# Designing a minibinder for the Death-on-curing protein

Target, the bacterial Death-on-curing protein: MKRWIWIEPEVVLAVHEENLAEHGGHAGVRDDGLLASALDRPRNKAAYDPESDAAALAAAYAFGIVRNHPFVDGNKRAALAVAETFLGRNGFESTATDAECVTTFIALAAGEIGETALADWFRKKIQSKR

Starting binder, 90 residues: MNLYKILRLAYKKYKEEIAEFEEEIGKGDDDEFDDFVEDFIEEFTEVAEKFVDKNDDDDDEFEERLEDVVMQYLEIKRLHYRFKKAEELQ

A model of the two together, with the target as the first chain:
């Protein structure tokens, strides 16, 4: 049984406030319930489908944050950072360039790709560490 | 223990160091990121231990939880910043 290392919601909140305050944008949470639901999505997915892989769970994180839009600003940045941190904490590294990440997450936010397509993208871009 | 409170305290204490490091990390230098993480975990743990009442029976769990929290915090800050910089180039 794979035991996943989950992202701490308190970390997400702290970083978001700090980075928007320091680097531009309007910090703030539009809806605490939407944020909690977004961050719970991958845990619920793994509980319901034990065959979920790291890419599927990372995509659930990113899709949940972008779809629920819990922050006033910076939802794409938060989605990317949370999803890739989840992958890194669970033994994967991303080979995607920064430009590829921006292009993909703009498409996600526009609704041009969905969660399944994002999971497939992650599967192509990640590799196991060691 | 309230992890949000600990993270806010660490931010206040290391704000300038974190900001300087974010500018350098945004250049994609993974070796410097790893070195900073090692140093920061040591300092952050010392601050957290002095601030939070010790748990006599849970020292190992406390340390593992803090290391994971610090790793997540630094990784998310780095990636959040790198994405912003990449957007500006496009």
């Amino acid at each position: 049984m794979k035991r996943w290392i989950w992202i701490e919601p308190e970390v997400v909140l702290a970083v978001h406030e700090e980075n928007l305050a320091e680097h531009g944008g309007h910090a703030g949470v539009r809806d605490d319930g939407l944020l909690a639901s977004a961050l719970d999505r991958p845990r619920n997915k793994a509980a319901y489908d034990p065959e979920s892989d790291a890419a599927a769970l990372a995509a659930a994180y990113a899709f949940g944050i972008v779809r629920n839009h819990p922050f006033v600003d910076g939802n794409k940045r938060a989605a990317l950072a949370v999803a890739e941190t989840f992958l890194g904490r669970n033994g994967f590294e991303s080979t995607a360039t920064d430009a590829e990440c921006v292009t993909t997450f703009i498409a996600l936010a526009a609704g041009e790709i969905g969660e399944t397509a994002l999971a497939d993208w992650f599967r192509k871009k990640i590799q196991s560490k060691r | 223990m309230n992890l949000y409170k600990i993270l806010r305290l660490a931010y206040k204490k290391y704000k300038e160091e974190i900001a300087e490091f974010e500018e350098e990390i945004g250049k994609g230098d993974d070796d410097e990121f790893d070195d900073f993480v090692e140093d920061f975990i040591e300092e952050f743990t010392e601050v957290a231990e002095k601030f939070v009442d010790k748990n006599d029976d849970d020292d190992d769990e406390f340390e593992e939880r803090l290391e994971d929290v610090v790793m997540q915090y630094l990784e998310i800050k780095r990636l959040h910043y790198r994405f912003k910089k990449a957007e500006e180039l496009q």

The site is mostly helical. It combines nonpolar target residues such as V11, V15, L80, A81, V102 and F105 with acidic E10, E18 and E22 and basic K76, R77 and R89. The binder meets it with helices 1 and 3.

All structures and changes in binding described here are computed predictions, and none has been measured. Each step makes two swaps in the binder and is compared with the baseline, the best design so far.

## Helix 1 and the far end of helix 3

Step 1. What comes of R to K at position 8 and A to P at position 86?

Result: Predicted binding is about the same, and the baseline stays. Either basic residue at position 8 only grazes target E17. P86 rests on target V102, whereas A86 rests on target D98, so one contact appears to stand in for another.

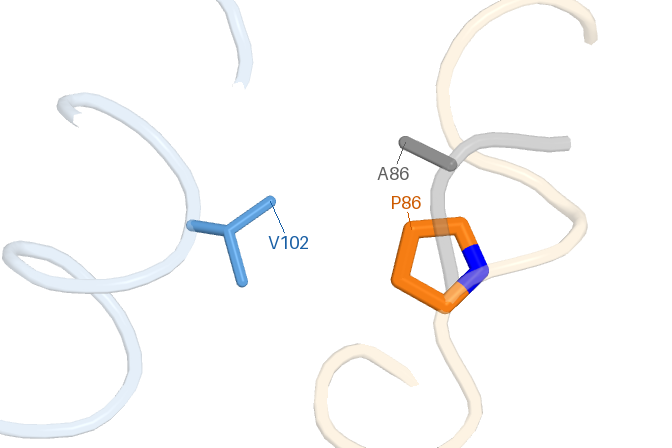
A to P at position 86 beside target V102, with the old binder overlaid on the new pose, the old side chain gray, the new one orange and the target blue. The close-ups each come from a single predicted structure, whose polar contacts are dashed; the text counts only contacts that most of the models share.

Step 2. What about Y to L at position 4 and R to L at position 8?

Result: This is a predicted loss. Y4 lies against target E10, L13 and A14 and hydrogen bonds to target E17, while neither leucine keeps a steady contact. Since R8 hardly engages the target, losing the tyrosine is the likelier cause.

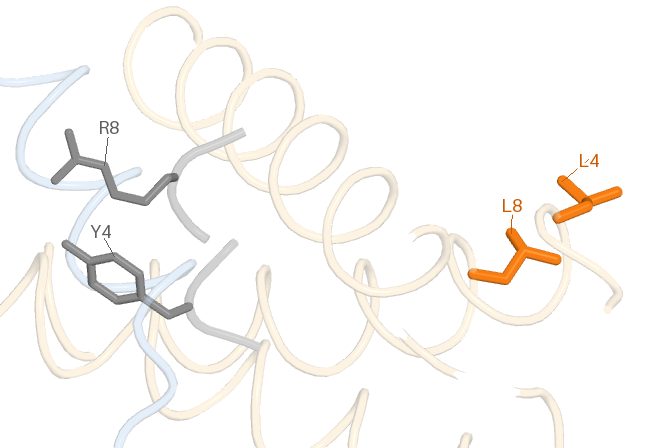
Y to L at position 4 and R to L at position 8, with the old binder overlaid on the new pose.

Step 3. How does K to E at both positions 77 and 84 fare?

Result: The pair brings a predicted loss. K77 forms a salt bridge with target E18 and hydrogen bonds to target N19, but E77 keeps only the contact with target V15. Position 84 loses its hold on target H23. Placing an acid near target E18 plausibly turns attraction into repulsion.

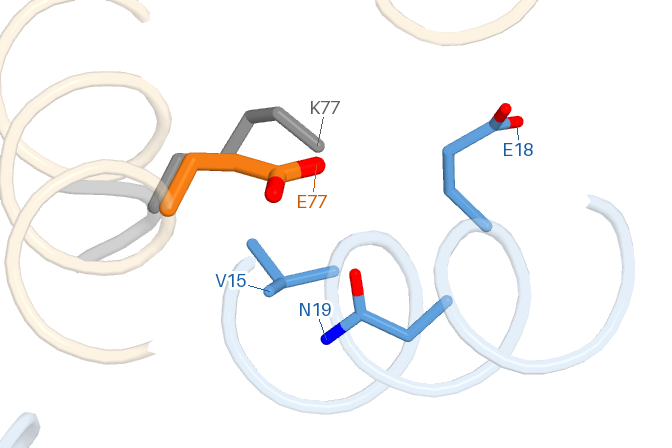
K to E at position 77, with target V15, E18 and N19.

Step 4. What follows from L to F at position 7 and R to F at position 82?

Result: A loss is predicted. L7 fits against target V11 and A14, whereas F7 only brushes A14. F82 gives up the salt bridge from R82 to target D98 and finds no steady replacement. Neither spot seems to reward a rigid ring.

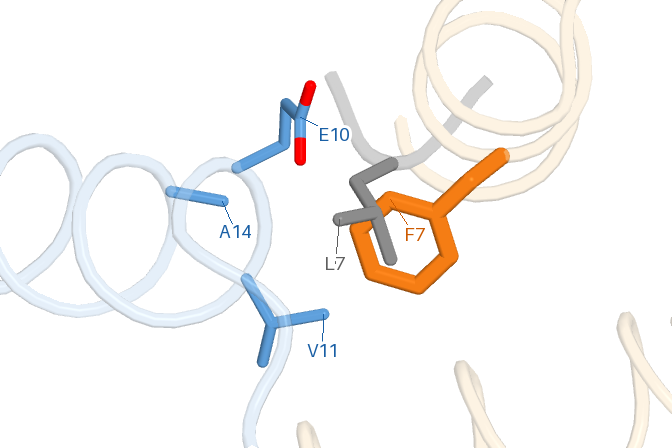
L to F at position 7, with target E10, V11 and A14.

Step 5. What do Y to F at position 11 and E to L at position 87 do?

Result: They give a predicted loss. L87 adds target K76, R77 and I106 to the existing V102 contact. F11, however, lacks the hydroxyl that bonds Y11 to target E22, and it also leaves target E18. That may outweigh the added packing.

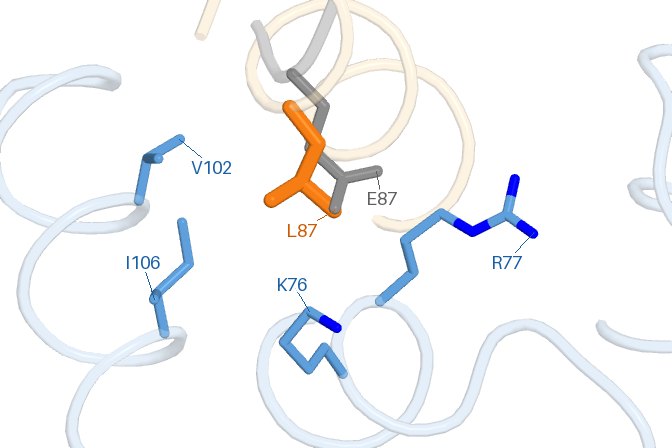
E to L at position 87, with target K76, R77, V102 and I106.

## Along the face of helix 3

Step 6. What happens with L to V at position 7 and Q to A at position 72?

Result: The outcome is a predicted loss. Q72 hydrogen bonds to the target backbone at W6 and E8 and lies against target I7, T85 and R89. Alanine's side chain cannot make those bonds and scarcely reaches the surface. V7 keeps target A14 but loses V11, so both shortenings may contribute.

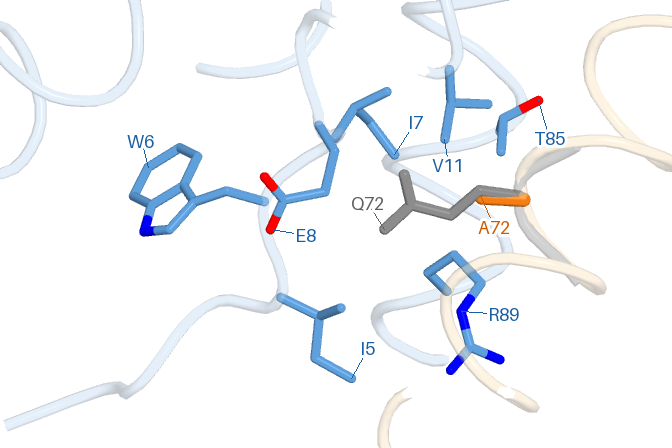
Q to A at position 72, with target W6, I7, E8, T85 and R89.

Step 7. And H to M at position 80 with F to N at position 83?

Result: Together they produce a predicted loss. M80 touches more of the target but drops the hydrogen bond from H80 to target N19. N83 bonds to the backbone of target R77, yet loses the ring's contacts with target K76, V102 and F105. A small amide probably covers this patch poorly.

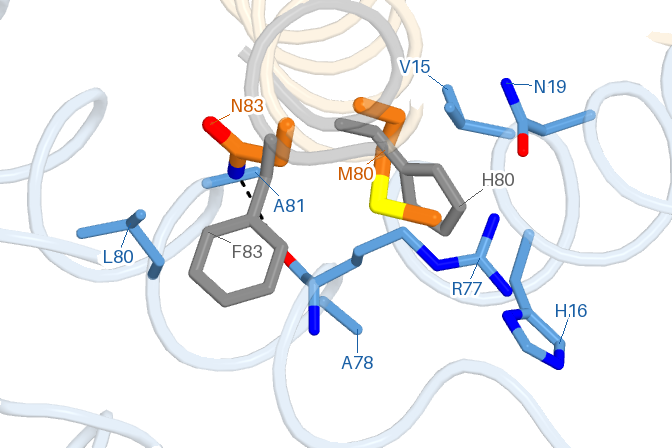
H to M at position 80 and F to N at position 83, with target N19, R77, A78, L80 and A81.

Step 8. Where do L to R at position 7 and F to Q at position 83 lead?

Result: They lead to a predicted loss. R7 leaves target V11 and A14, and Q83 abandons the ring's patch, merely skimming target D98. The binder also shifts on the target, which suggests that one or both nonpolar side chains help position it.

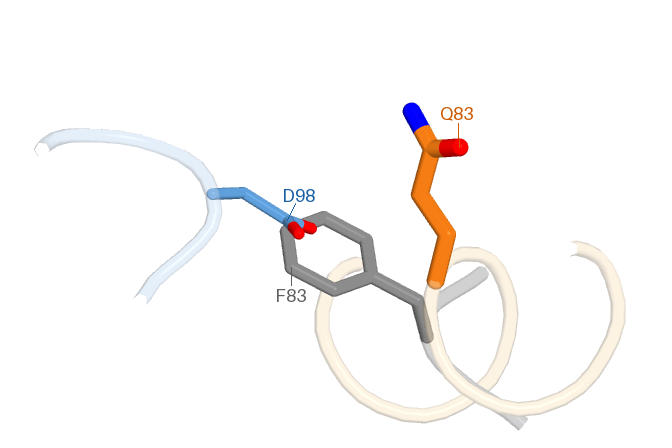
F to Q at position 83 near target D98, with the old binder overlaid on the new pose.

Step 9. What is the effect of E to L at position 22 and L to K at position 79?

Result: It is a predicted loss. K79 gains a salt bridge to target E84, and L22 removes a like-charge pairing with target E22, both appealing changes. But binder E22's hydrogen bond to target H23 goes, as do binder Y4's contacts with target E10, A14 and E17, which may cost more.

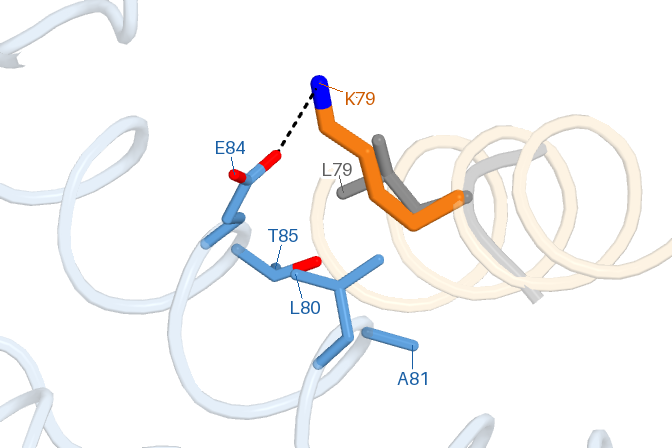
L to K at position 79, with target L80, A81, E84 and T85.

Step 10. How about D to E at position 68 and Q to E at position 72?

Result: Predicted binding is essentially unchanged, so the starting design remains the baseline. The salt bridge to target R89 passes from position 68 to 72. E72 keeps the bond to the target backbone at E8 but not at W6. These changes seem to cancel.

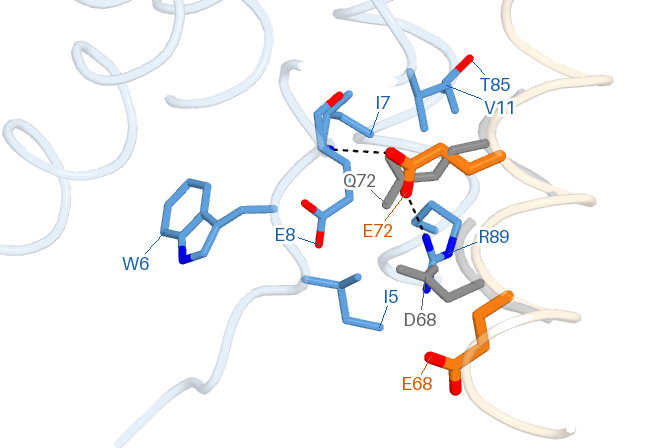
Q to E at position 72 and D to E at position 68, with target W6, I7, E8 and R89.

## The start of helix 1 and its partner helix

Step 11. What comes of L to I at position 3 and E to A at position 24?

Result: This is a predicted gain, and both swaps enter the baseline. I3 settles against target E8 and E10, which L3 only grazes, and binder R82 now also leans on target D98. Position 24 has no steady target contact either way. Closer packing may explain the gain, though helix-friendly alanine could help indirectly.

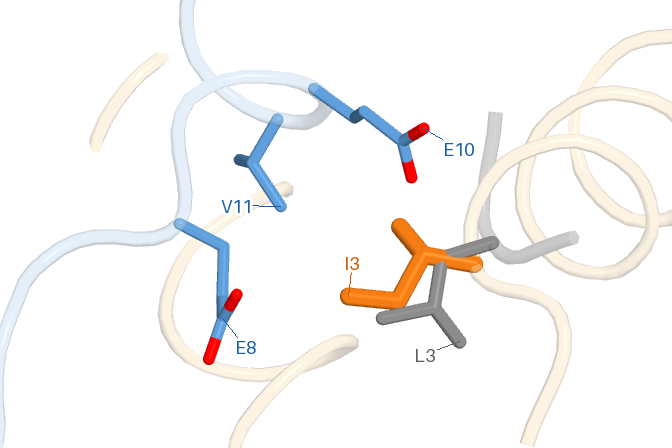
L to I at position 3, with target E8, E10 and V11.

Step 12. What about I to S at position 76 and Y to T at position 81?

Result: A large loss is predicted. In the baseline, I76 sits on target V15, A81 and T85, and Y81 on target H23. The variant cannot be placed reliably, so its contacts are unknown. Small polar side chains may simply remove too much nonpolar surface.

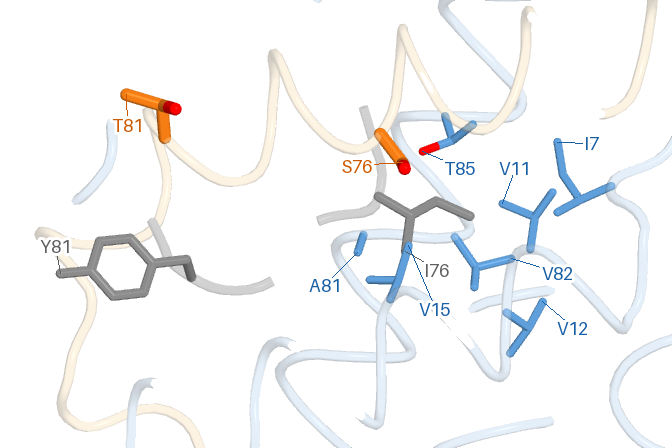
I to S at position 76 and Y to T at position 81, with target V15, A81 and T85.

Step 13. How do Y to R at position 4 and K to E at position 85 fare?

Result: They bring a predicted gain, and both are carried into the baseline. Y4's backbone hydrogen bond with target E10 gives way to packing and a salt bridge from R4, and binder L7 now reaches that glutamate too. Charge pairing is a plausible reason. Position 85 has no steady target contact before or after, but its share cannot be separated.

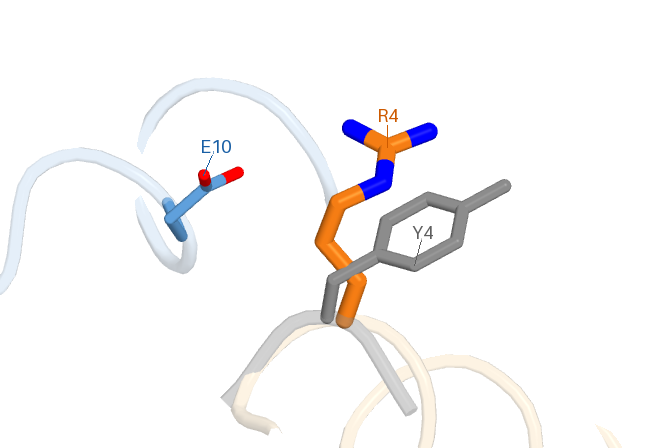
Y to R at position 4, with target E10.

## Around target E18 and R77

Step 14. What happens with Y to R at position 73 and K to Y at position 84?

Result: The predicted loss is large. R73 replaces Y73's packing and hydrogen bond at target E18 with a salt bridge. Y84 meets target H23 and removes a positive charge near target R77. These contacts do not explain the outcome, though lost packing by binder Q72, I76 and H80 hints at a poorer fit.

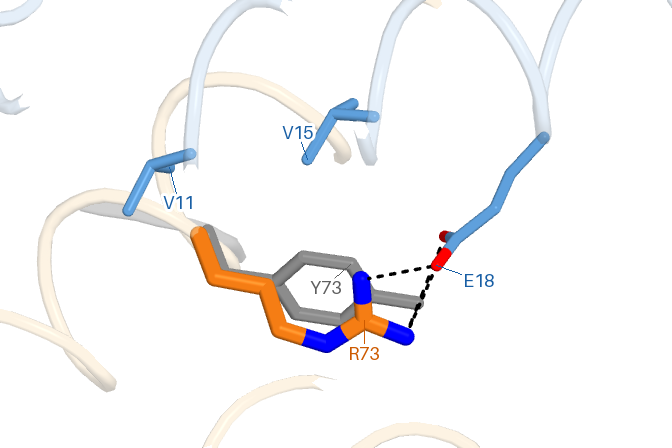
Y to R at position 73, with target V11, V15 and E18.

Step 15. What follows from R to F at position 4 and E to Y at position 87?

Result: The pair gives a large predicted loss. F4 still touches target E10, and Y87 spreads over target K76, R77, V102 and I106. However, the baseline's salt bridges to target E10 and R77 both disappear, and ring packing apparently fails to compensate.

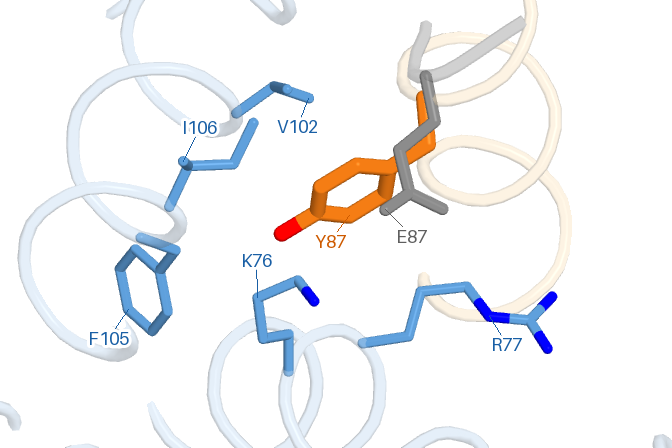
E to Y at position 87, with target K76, R77, V102, F105 and I106.

Step 16. And Y to N at position 11 with K to T at position 77?

Result: This is a large predicted loss. N11 hydrogen bonds to target E18 instead of E22. T77 loses the salt bridge to target E18 and hardly reaches V15, while binder Y73 also lets go of that glutamate. This acidic stretch seems to need longer side chains.

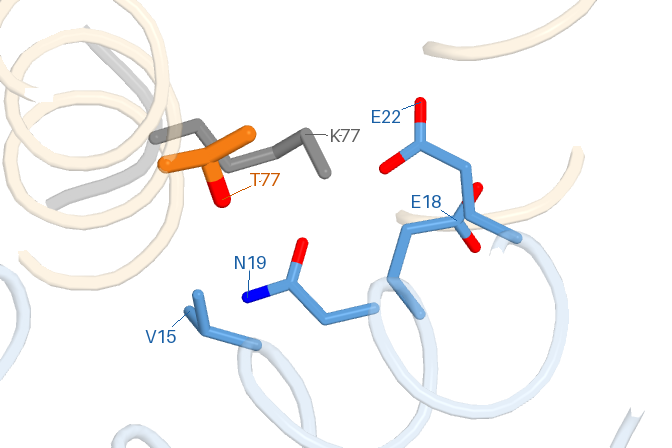
K to T at position 77, with target V15, E18, N19 and E22.

Step 17. What do F to N at position 83 and L to N at position 89 do?

Result: They cause a large predicted loss. Of F83's partners, target K76, R77, L80, V102 and F105, N83 retains only L80. Binder position 89 has no steady target contact in either form, so the missing ring is the likelier cause, in line with steps 7 and 8.

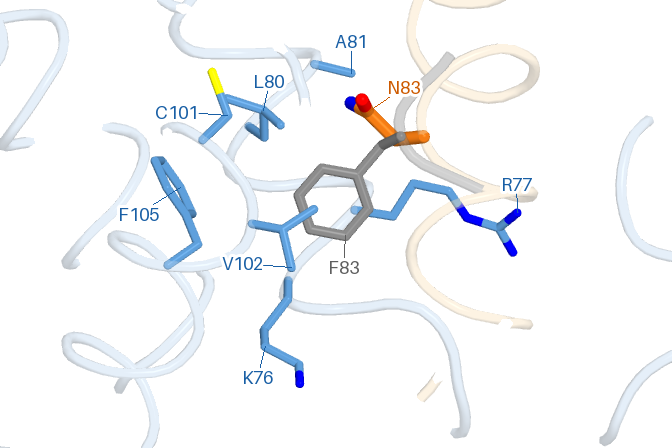
F to N at position 83, with target K76, R77, L80, V102 and F105.

Step 18. Where do Y to R at position 11 and E to Y at position 87 lead?

Result: The prediction is a large loss. R11 gains a salt bridge to target E18 but forfeits Y11's hydrogen bond to target E22. Y87 trades the salt bridge with target R77 for broader packing. Either trade may hurt, as may binder E22 coming close to target E18 and E22.

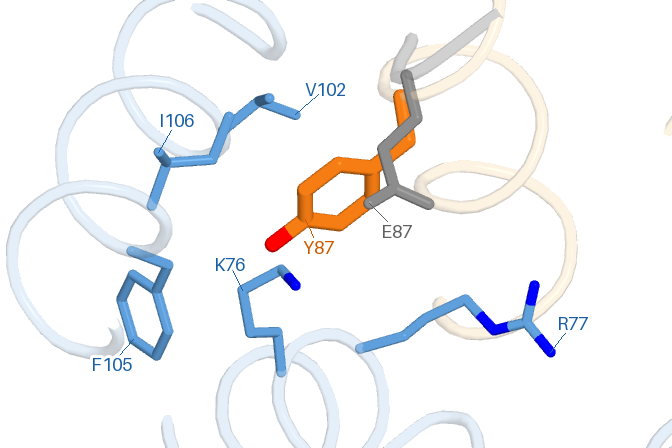
E to Y at position 87, beside target K76, R77, V102, F105 and I106.

Step 19. What is the effect of V to L at position 69 and K to S at position 84?

Result: A large predicted loss follows. L69 lies against target E8 and V11, where V69 only brushes V11, and S84 touches target R77 without lysine's like charge. Neither change explains the outcome locally. Elsewhere, binder Q72 and I76 lose some packing and H80 loses its bond to target N19, which may matter more.

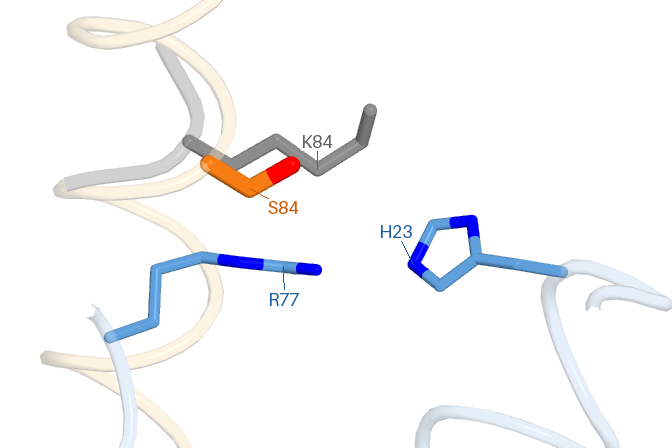
K to S at position 84, with target H23 and R77.

## The whole interface

The best design overall comes from step 13 and shows a large predicted gain over the start, with a confidently modelled interface. It carries L to I at position 3, Y to R at position 4, E to A at position 24 and K to E at position 85.

Final binder: MNIRKILRLAYKKYKEEIAEFEEAIGKGDDDEFDDFVEDFIEEFTEVAEKFVDKNDDDDDEFEERLEDVVMQYLEIKRLHYRFKEAEELQ

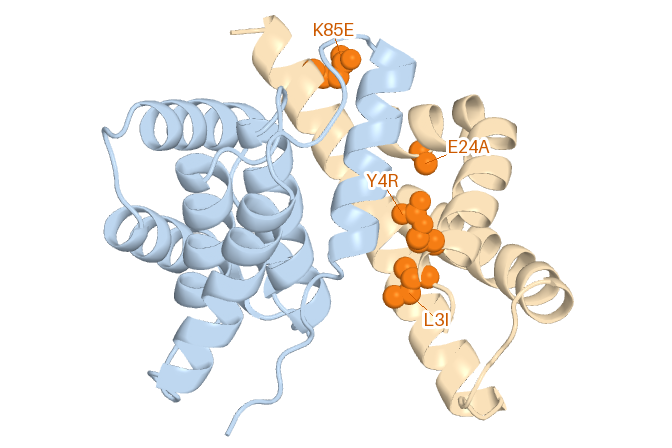
The final complex, with the target pale blue, the binder pale orange and side chains that differ from the start as orange spheres.

What does this target want from a binder?

Because swaps come in pairs, each position's role is an inference. On helix 3, the predictions favor nonpolar bulk: I76 against target V15 and A81, and the F83 ring against target L80, V102 and F105. Around these they favor polar partners, with Q72 bonding to the target backbone, Y73 and K77 to target E18, H80 to target N19, R82 to target D98 and E87 to target R77. On helix 1, they favor I3 and a positive R4 at target E10, L7 on target V11 and A14, and Y11 reaching target E22.

The predictions disfavor small or polar replacements at binder positions 76 and 83, an acidic or short residue at 77, and rings in place of salt bridges. They also favor leaving K84 alone despite its positive neighbor on the target. An added contact or salt bridge is no assurance of a predicted gain when existing contacts slip elsewhere.